Interviewer: How does a minibinder grip a surface where greasy side chains sit among acidic ones? The target is a Clostridium DUF177 domain-containing protein.

Target: MIVNLSEITKCKNFKKEVHMCYERSPIYFDGDKIQFSKPINADGTISLIDKIVEVKLKVSTELILPCSRCLELFNYPLEFEVNEKLSTVDAEDDEISVIEGDNINVTEILENSIIMTLPTKILCKEDCKGLCQQCGANLNDTSCTCNNYDVDIRFSNLKDLFFTE

Starting binder: PSELVRELEEVLRAAERAESLEEREEAKYRALWIARRMLPLDVARRIERKASRFLHGGLTRDALVRMVRFMIETVEAYENQ

Computed backbone of the complex, before any changes:
């Protein structure tokens, strides 16, 4: 969704309601990806206040992400708010972005905010047991025949096998 | 240089080689994610807000390169405080 600046600046009290619902293909970065299991929904306003354009959106979607511990893909509900301020003139306020063009790409603002909102550690569940270090079995769903002292806290590497007991 | 700066420098090299919109988007999201996971959230958001100014006119290779360079300079200034 792109909004033309000239349409915004024509009215000194410009305010427009925004309603977006769209499907998104996966976002790729550095060999990883973010998949969407639900459409992206965004509702809010674009308004002009004292020569500053304010974009306020409530965003909701559902992601498919790998668990940080067991690597299983799981559905992750995501809800957050976008509150961005943009100006056509250079501003000294760190929270105001300067517009270098005739348009505001609302979709880009929204999608960049998804990246900035993601948690850096994501577990499929609070008590996730993770993977067996030797065979890669998902310990939440199965047990493995591997030696338990290889996966003990004290046996996070092979050297601990020779120092136990 | 810090590991954060080194990772962003790798993105800069990828950005300089990016020929397709898909490659440019991938480099952009790599840079944002590096900042998000390696900096305090408030710092990462401030950097992202300032850096996005280069992209409001479109995600060209030049705009992306300028954005990543800006992020590197800003991170270096932050780390030297």
């Amino acid at each position: 969704m792109i909004v033309n600046l000239s349409e915004i600046t024509k009215c000194k009290n410009f305010k427009k309601e925004v309603h977006m619902c769209y499907e998104r293909s996966p976002i790729y970065f550095d060999g990883d990806k973010i998949q969407f299991s639900k459409p992206i929904n965004a509702d809010g306003t674009i308004s002009l206040i004292d020569k500053i354009v304010e974009v306020k959106l409530k965003v909701s979607t559902e992601l498919i992400l790998p668990c940080s511990r067991c690597l299983e893909l799981f559905n992750y509900p995501l809800e957050f708010e976008v509150n961005e301020k943009l100006s056509t003139v250079d501003a000294e306020d760190d929270e105001i972005s300067v517009i270098e063009g005739d348009n505001i790409n609302v979709t880009e603002i929204l999608e960049n905010s998804i990246i900035m909102t993601l948690p850096t550690k994501i577990l499929c569940k609070e008590d996730c047991k993770g993977l067996c270090q030797q065979c890669g079995a998902n310990l939440n769903d199965t047990s493995c025949t591997c030696n338990n002292y290889d996966v003990d806290i004290r046996f996070s590497n092979l050297k601990d096998l020779f120092f136990t007991e | 240089p810090s590991e954060l700066v080194r990772e962003l420098e790798e993105v800069l090299r990828a950005a300089e080689r990016a020929e397709s919109l898909e490659e440019r988007e991938e480099a952009k999201y790599r840079a944002l994610w590096i900042a998000r996971r390696m900096l305090p959230l408030d710092v990462a958001r401030r950097i992202e807000r300032k850096a996005s100014r280069f992209l409001h006119g479109g995600l060209t290779r030049d705009a992306l390169v300028r954005m990543v360079r800006f992020m590197i300079e800003t991170v270096e200034a932050y780390e030297n405080q």

Designer: It starts with helix 2 against the target's Phe29 and Ile115, and helix 3 offering positive charges to acidic neighbors. Every structure and binding change here is computed, with no measurement to confirm it.

Interviewer: Is binding predicted to worsen with proline in place of the binder's Glu25, glutamate in place of Lys28, arginine in place of Tyr29 and isoleucine in place of Arg30?

Designer: Yes, greatly, leaving no reliable pose. Lys28 and Arg30 ordinarily pair with target Glu108 and Asp30. Charge reversal and a helix-straining proline could both contribute.

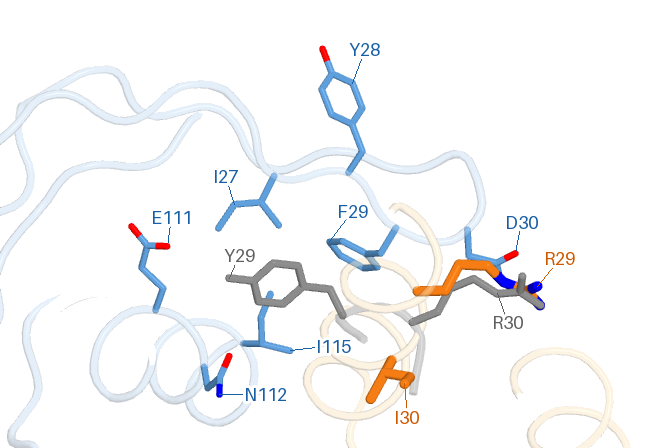
Arginine in place of Tyr29 and isoleucine in place of Arg30, overlaid on the earlier pose near target Phe29 and Asp30, with old side chains gray, new ones orange and target residues blue. In every panel, a dashed line is a polar contact in that particular model; only those that persist from model to model count as bonds in the text.

Interviewer: Do phenylalanine in place of Tyr29, tyrosine in place of Met38 and lysine in place of Asp42 make a better predicted binder?

Designer: Yes, and this becomes the reference. Phe29 keeps tyrosine's contacts with target Ile27, Phe29 and Ile115, a greasy patch that may prefer no hydroxyl. The other two make no lasting contact, though none is tested alone.

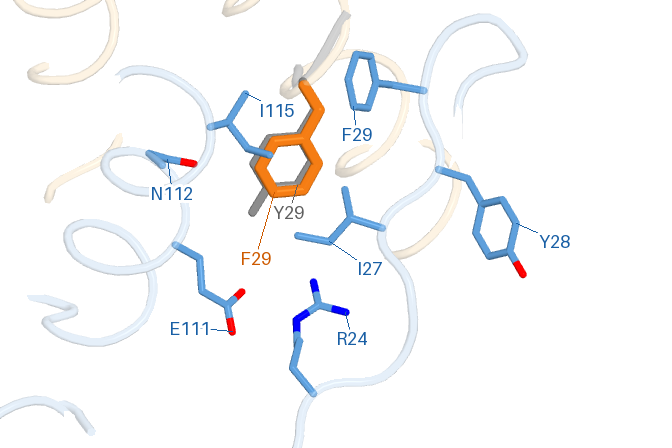
Phenylalanine in place of Tyr29, near target Ile27, Phe29 and Ile115.

Interviewer: How would you classify glutamine in place of Leu21, tyrosine in place of Phe29, proline in place of Leu41 and glutamate in place of Arg45?

Designer: Strongly detrimental, by prediction. Tyrosine keeps the same partners, but Glu45 loses arginine's hydrogen bonds to the target backbone from Met116 to Leu118.

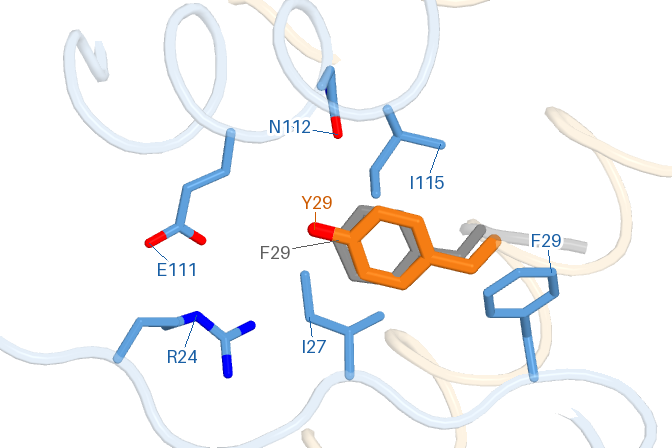
Tyrosine in place of Phe29, near target Ile27 and Ile115.

Interviewer: Does predicted binding improve with asparagine in place of Lys28, methionine in place of Arg45 and alanine in place of Ser52?

Designer: No, it declines sharply, with no dependable pose. Asparagine cannot replace lysine's salt bridge to target Glu108, nor methionine arginine's hydrogen bonds.

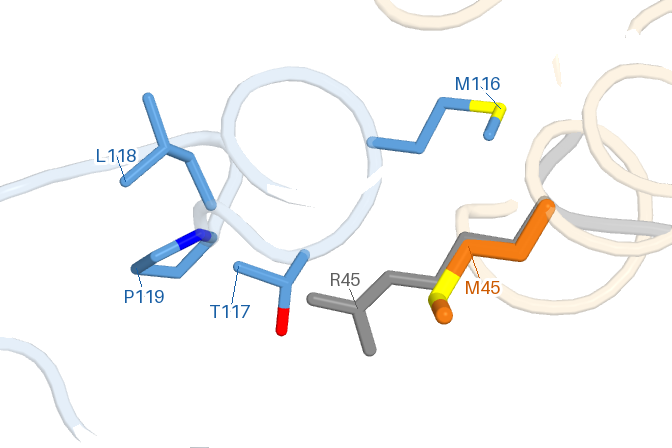
Methionine in place of Arg45, overlaid near target Met116 and Thr117.

Interviewer: Should tyrosine in place of Arg37, glutamate in place of Leu41 and phenylalanine in place of His56 weaken binding?

Designer: No, it is predicted about equal, so the reference stays. Arg37's salt bridges to target Asp30 and Asp32 go. Phe56 preserves histidine's contacts with target Glu84, Leu86 and Ile109, suggesting either ring fits.

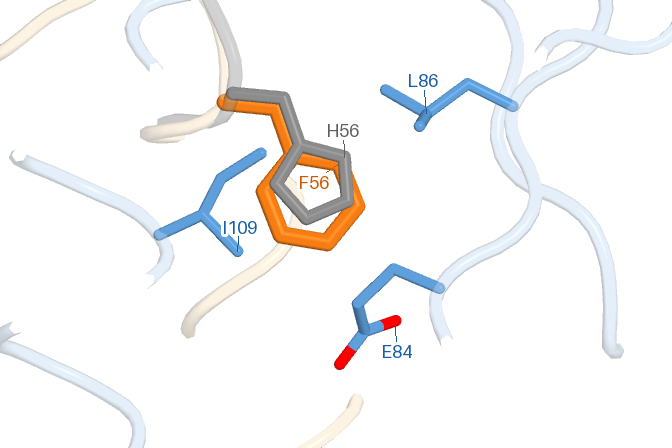
Phenylalanine in place of His56, near target Leu86 and Ile109.

Interviewer: Is the variant with leucine in place of Phe29, aspartate in place of Arg49, serine in place of Gly57 and threonine in place of Arg66 a better binder?

Designer: No, the prediction is far poorer and the pose uncertain. It removes an interface ring and the arginines pairing with target Glu84 and Glu100.

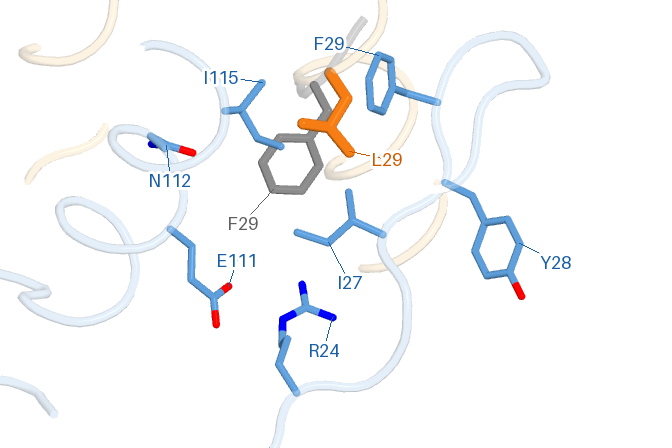
Leucine in place of Phe29, overlaid near target Ile27 and Ile115.

Interviewer: What is the effect of isoleucine in place of Val11, arginine in place of Lys50, phenylalanine in place of Met67 and glutamate in place of Ala77?

Designer: Enhancing, by prediction, giving a new reference. None touches the target steadily, so their contacts don't explain it. Elsewhere, binder Trp33 regains contact with target Ile115, while Arg45 loses two backbone hydrogen bonds.

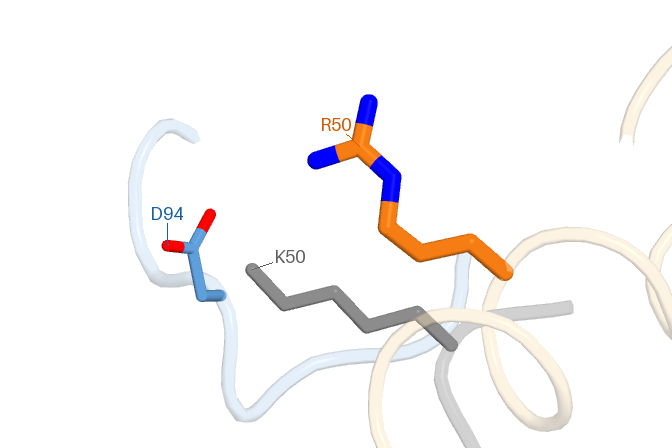
Arginine in place of Lys50, with target Asp94.

Interviewer: Is binding improved by glutamine in place of Lys28, valine in place of Arg30, threonine in place of Trp33 and arginine in place of Phe54?

Designer: No, predicted binding falls steeply, without a credible pose. Threonine is probably too small to replace tryptophan across target Phe29, Ile115, Leu118 and Thr120, and Lys28's charge goes too.

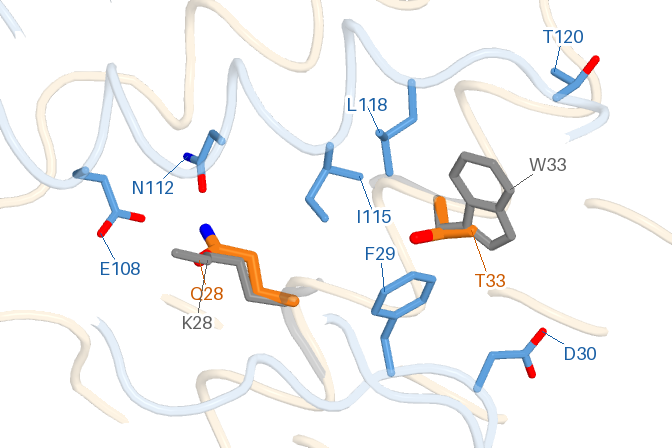
Threonine in place of Trp33 and glutamine in place of Lys28, overlaid near target Ile115 and Glu108.

Interviewer: Will lysine in place of Arg30, phenylalanine in place of Leu32 and lysine in place of Arg36 bind worse?

Designer: Yes, the prediction is worse. Phe32 keeps leucine's partners and Lys36 still bonds to the target backbone, but the lysines lose contact with target Phe29 and Thr120. Arginine's broad, flat tip may pack better.

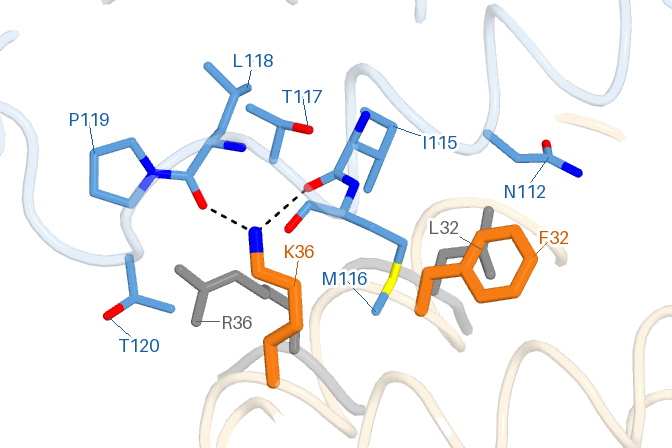
Lysine in place of Arg36 and phenylalanine in place of Leu32, near target Met116 and Thr120.

Interviewer: Do valine in place of Arg53, asparagine in place of Leu55 and valine in place of His56 give a better binder?

Designer: No, a poorer one in the model. Asn55 adds a hydrogen bond to target Glu108, but Val53 loses the salt bridge to target Asp90, and Val56 loses target Ile99, Ile104 and Ile109. Valine may lack the reach.

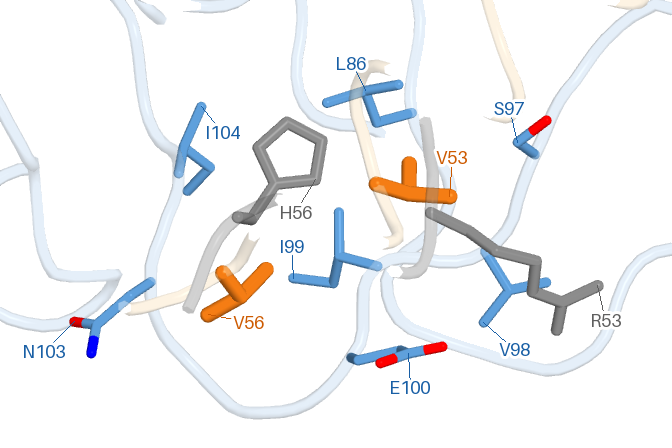
Valines in place of His56 and Arg53, near target Ile99 and Ile104.

Interviewer: How do you classify tyrosine in place of Lys28, valine in place of Phe29, valine in place of Leu32 and glutamine in place of Trp33?

Designer: Severely detrimental, by prediction, with no trustworthy pose. Both rings covering target Phe29 and Ile115 disappear, probably stripping the hydrophobic center, along with Lys28's salt bridge.

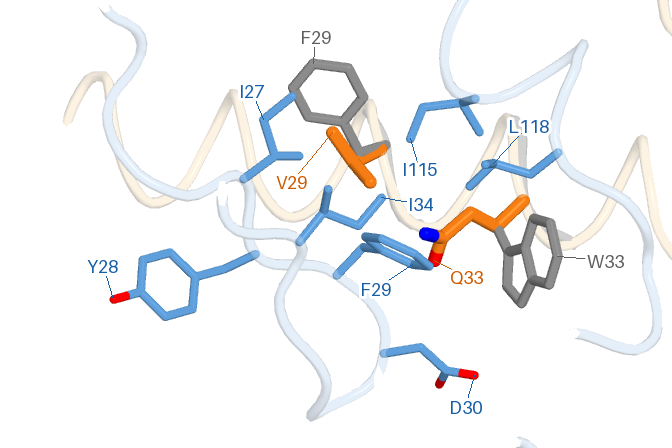
Valine in place of Phe29 and glutamine in place of Trp33, overlaid near target Phe29 and Ile115.

Interviewer: Does binding improve with lysine in place of Arg30, leucine in place of Arg49, asparagine in place of His56 and glutamine in place of Arg66?

Designer: No, a large decline is predicted. Lys30 keeps its partners, but salt bridges to target Glu84, Glu95 and Glu100 vanish. Asn56 trades hydrophobic packing for a hydrogen bond to target Val98's backbone.

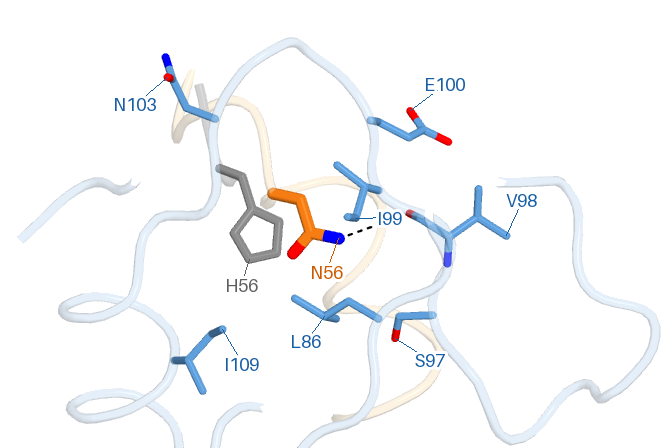
Asparagine in place of His56, near target Val98 and Ile109.

Interviewer: Is binding worse with tyrosine in place of Phe29, methionine in place of Arg45 and alanine in place of Val75?

Designer: Yes, much worse in the prediction. Tyr29 loses target Glu111, and Met45 only grazes target Met116. These shifts seem small for such a drop; Ala75, away from the interface, might loosen the binder's fold.

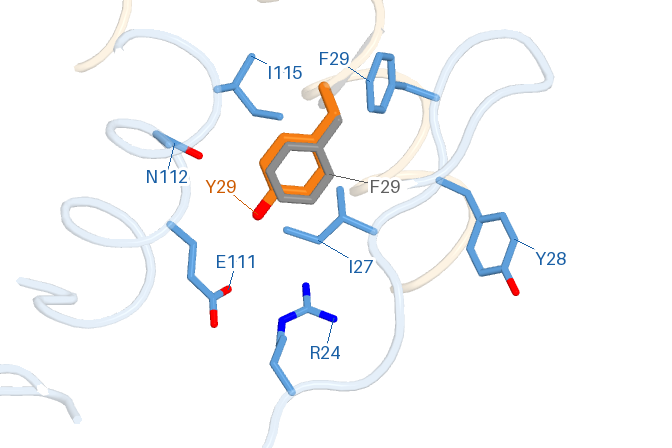
Tyrosine in place of Phe29, near target Glu111 and Ile115.

Interviewer: Do serine in place of Arg46, serine in place of Glu48 and lysine in place of Arg49 make a better binder?

Designer: No, the predictions are on par, and the reference stays. Salt bridges to target Asp94, Glu84 and Glu95 go, perhaps offset by removing Glu48's repulsion with target Glu84.

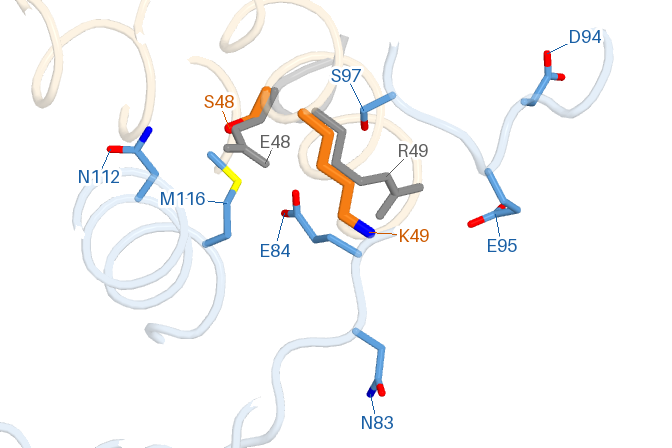
Lysine in place of Arg49 and serine in place of Glu48, near target Glu84 and Glu95.

Interviewer: What effect have phenylalanine in place of Leu41, histidine in place of Arg45 and aspartate in place of Ser52?

Designer: A strongly detrimental predicted effect, with no convincing pose. The old residues lie by target Met116 and Asn112, where rings might crowd and aspartate might be buried unpaired.

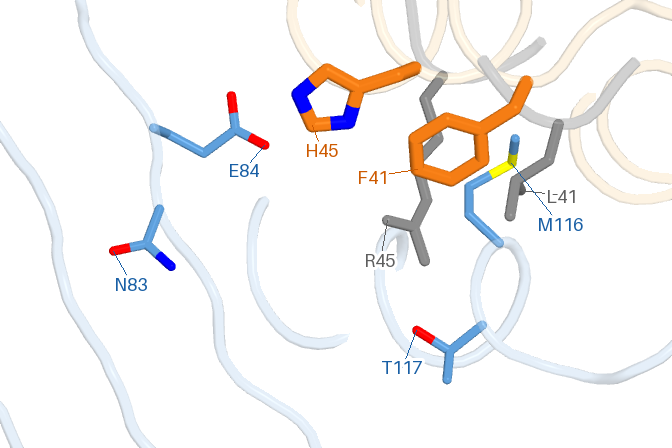
Histidine in place of Arg45 and phenylalanine in place of Leu41, overlaid near target Met116.

Interviewer: Is binding improved with valine in place of Lys28, lysine in place of Arg30 and lysine in place of Arg53?

Designer: No, predicted binding drops heavily and the pose is unresolved. The lysines conserve charge, so suspicion falls on losing Lys28's bonds to target Glu108 and Asn112, though that isn't isolated.

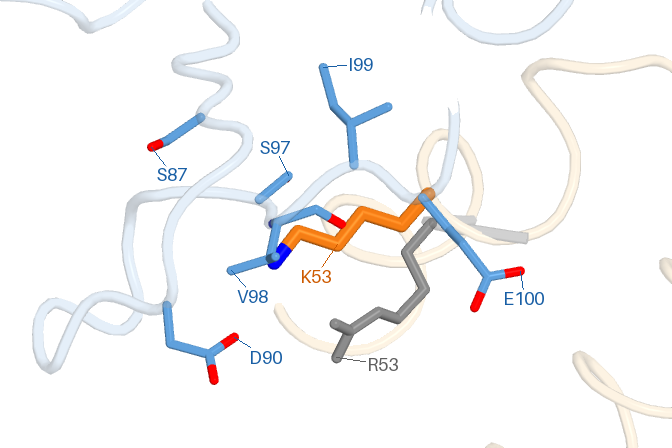
Lysine in place of Arg53, overlaid near target Asp90 and Val98.

Interviewer: Will glutamate in place of Leu21, proline in place of Leu41, methionine in place of Arg45 and methionine in place of Glu48 bind worse?

Designer: Yes, worse by prediction. Both methionines still touch target Met116, but binder Phe29 and Trp33 each lose a hydrophobic partner. Proline may shift helix 3.

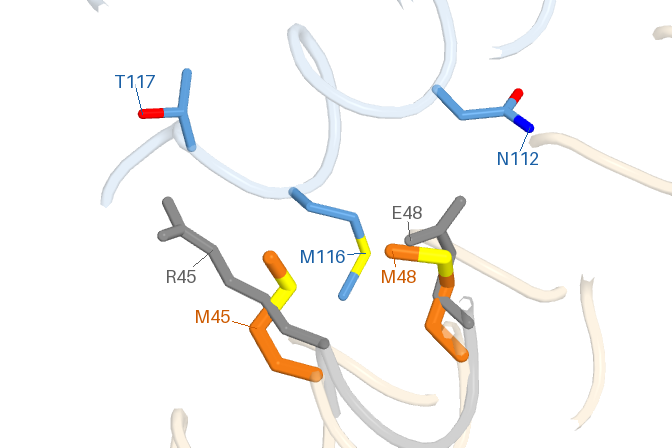
Methionines in place of Arg45 and Glu48, near target Met116.

Interviewer: Which design comes out best?

Designer: The one carrying Ile11, Phe29, Tyr38, Lys42, Arg50, Phe67 and Glu77. It has a confident modelled interface and far better predicted binding than the start.

Final binder: PSELVRELEEILRAAERAESLEEREEAKFRALWIARRYLPLKVARRIERRASRFLHGGLTRDALVRFVRFMIETVEEYENQ

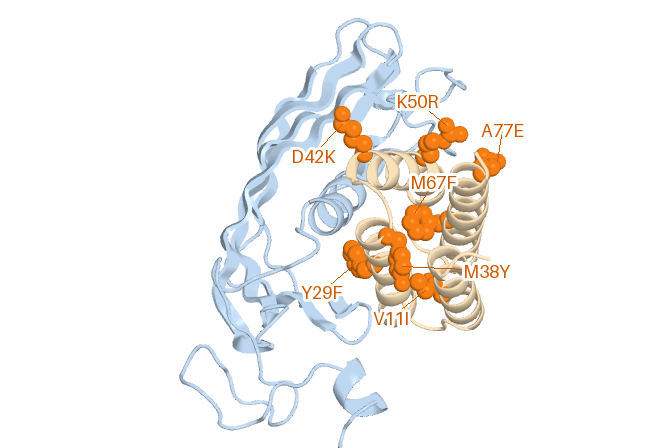
The final complex, target pale blue and binder pale orange, with substituted side chains as orange spheres.

Interviewer: What does this target want?

Designer: Since substitutions come in groups, these are inferences. The predictions favor binder Phe29 and Trp33 over the greasy patch around target Ile115, Lys28 facing target Glu108, and a ring at binder position 56 near target Ile109. They favor keeping the binder's arginines at 30, 36, 45, 53 and 66 for packing, backbone hydrogen bonds or salt bridges, and a positive charge at 49. The salt bridges from binder Arg37 and Arg46 appear dispensable. They disfavor shrinking the central rings, neutralizing or reversing Lys28, and putting proline in the binding helices.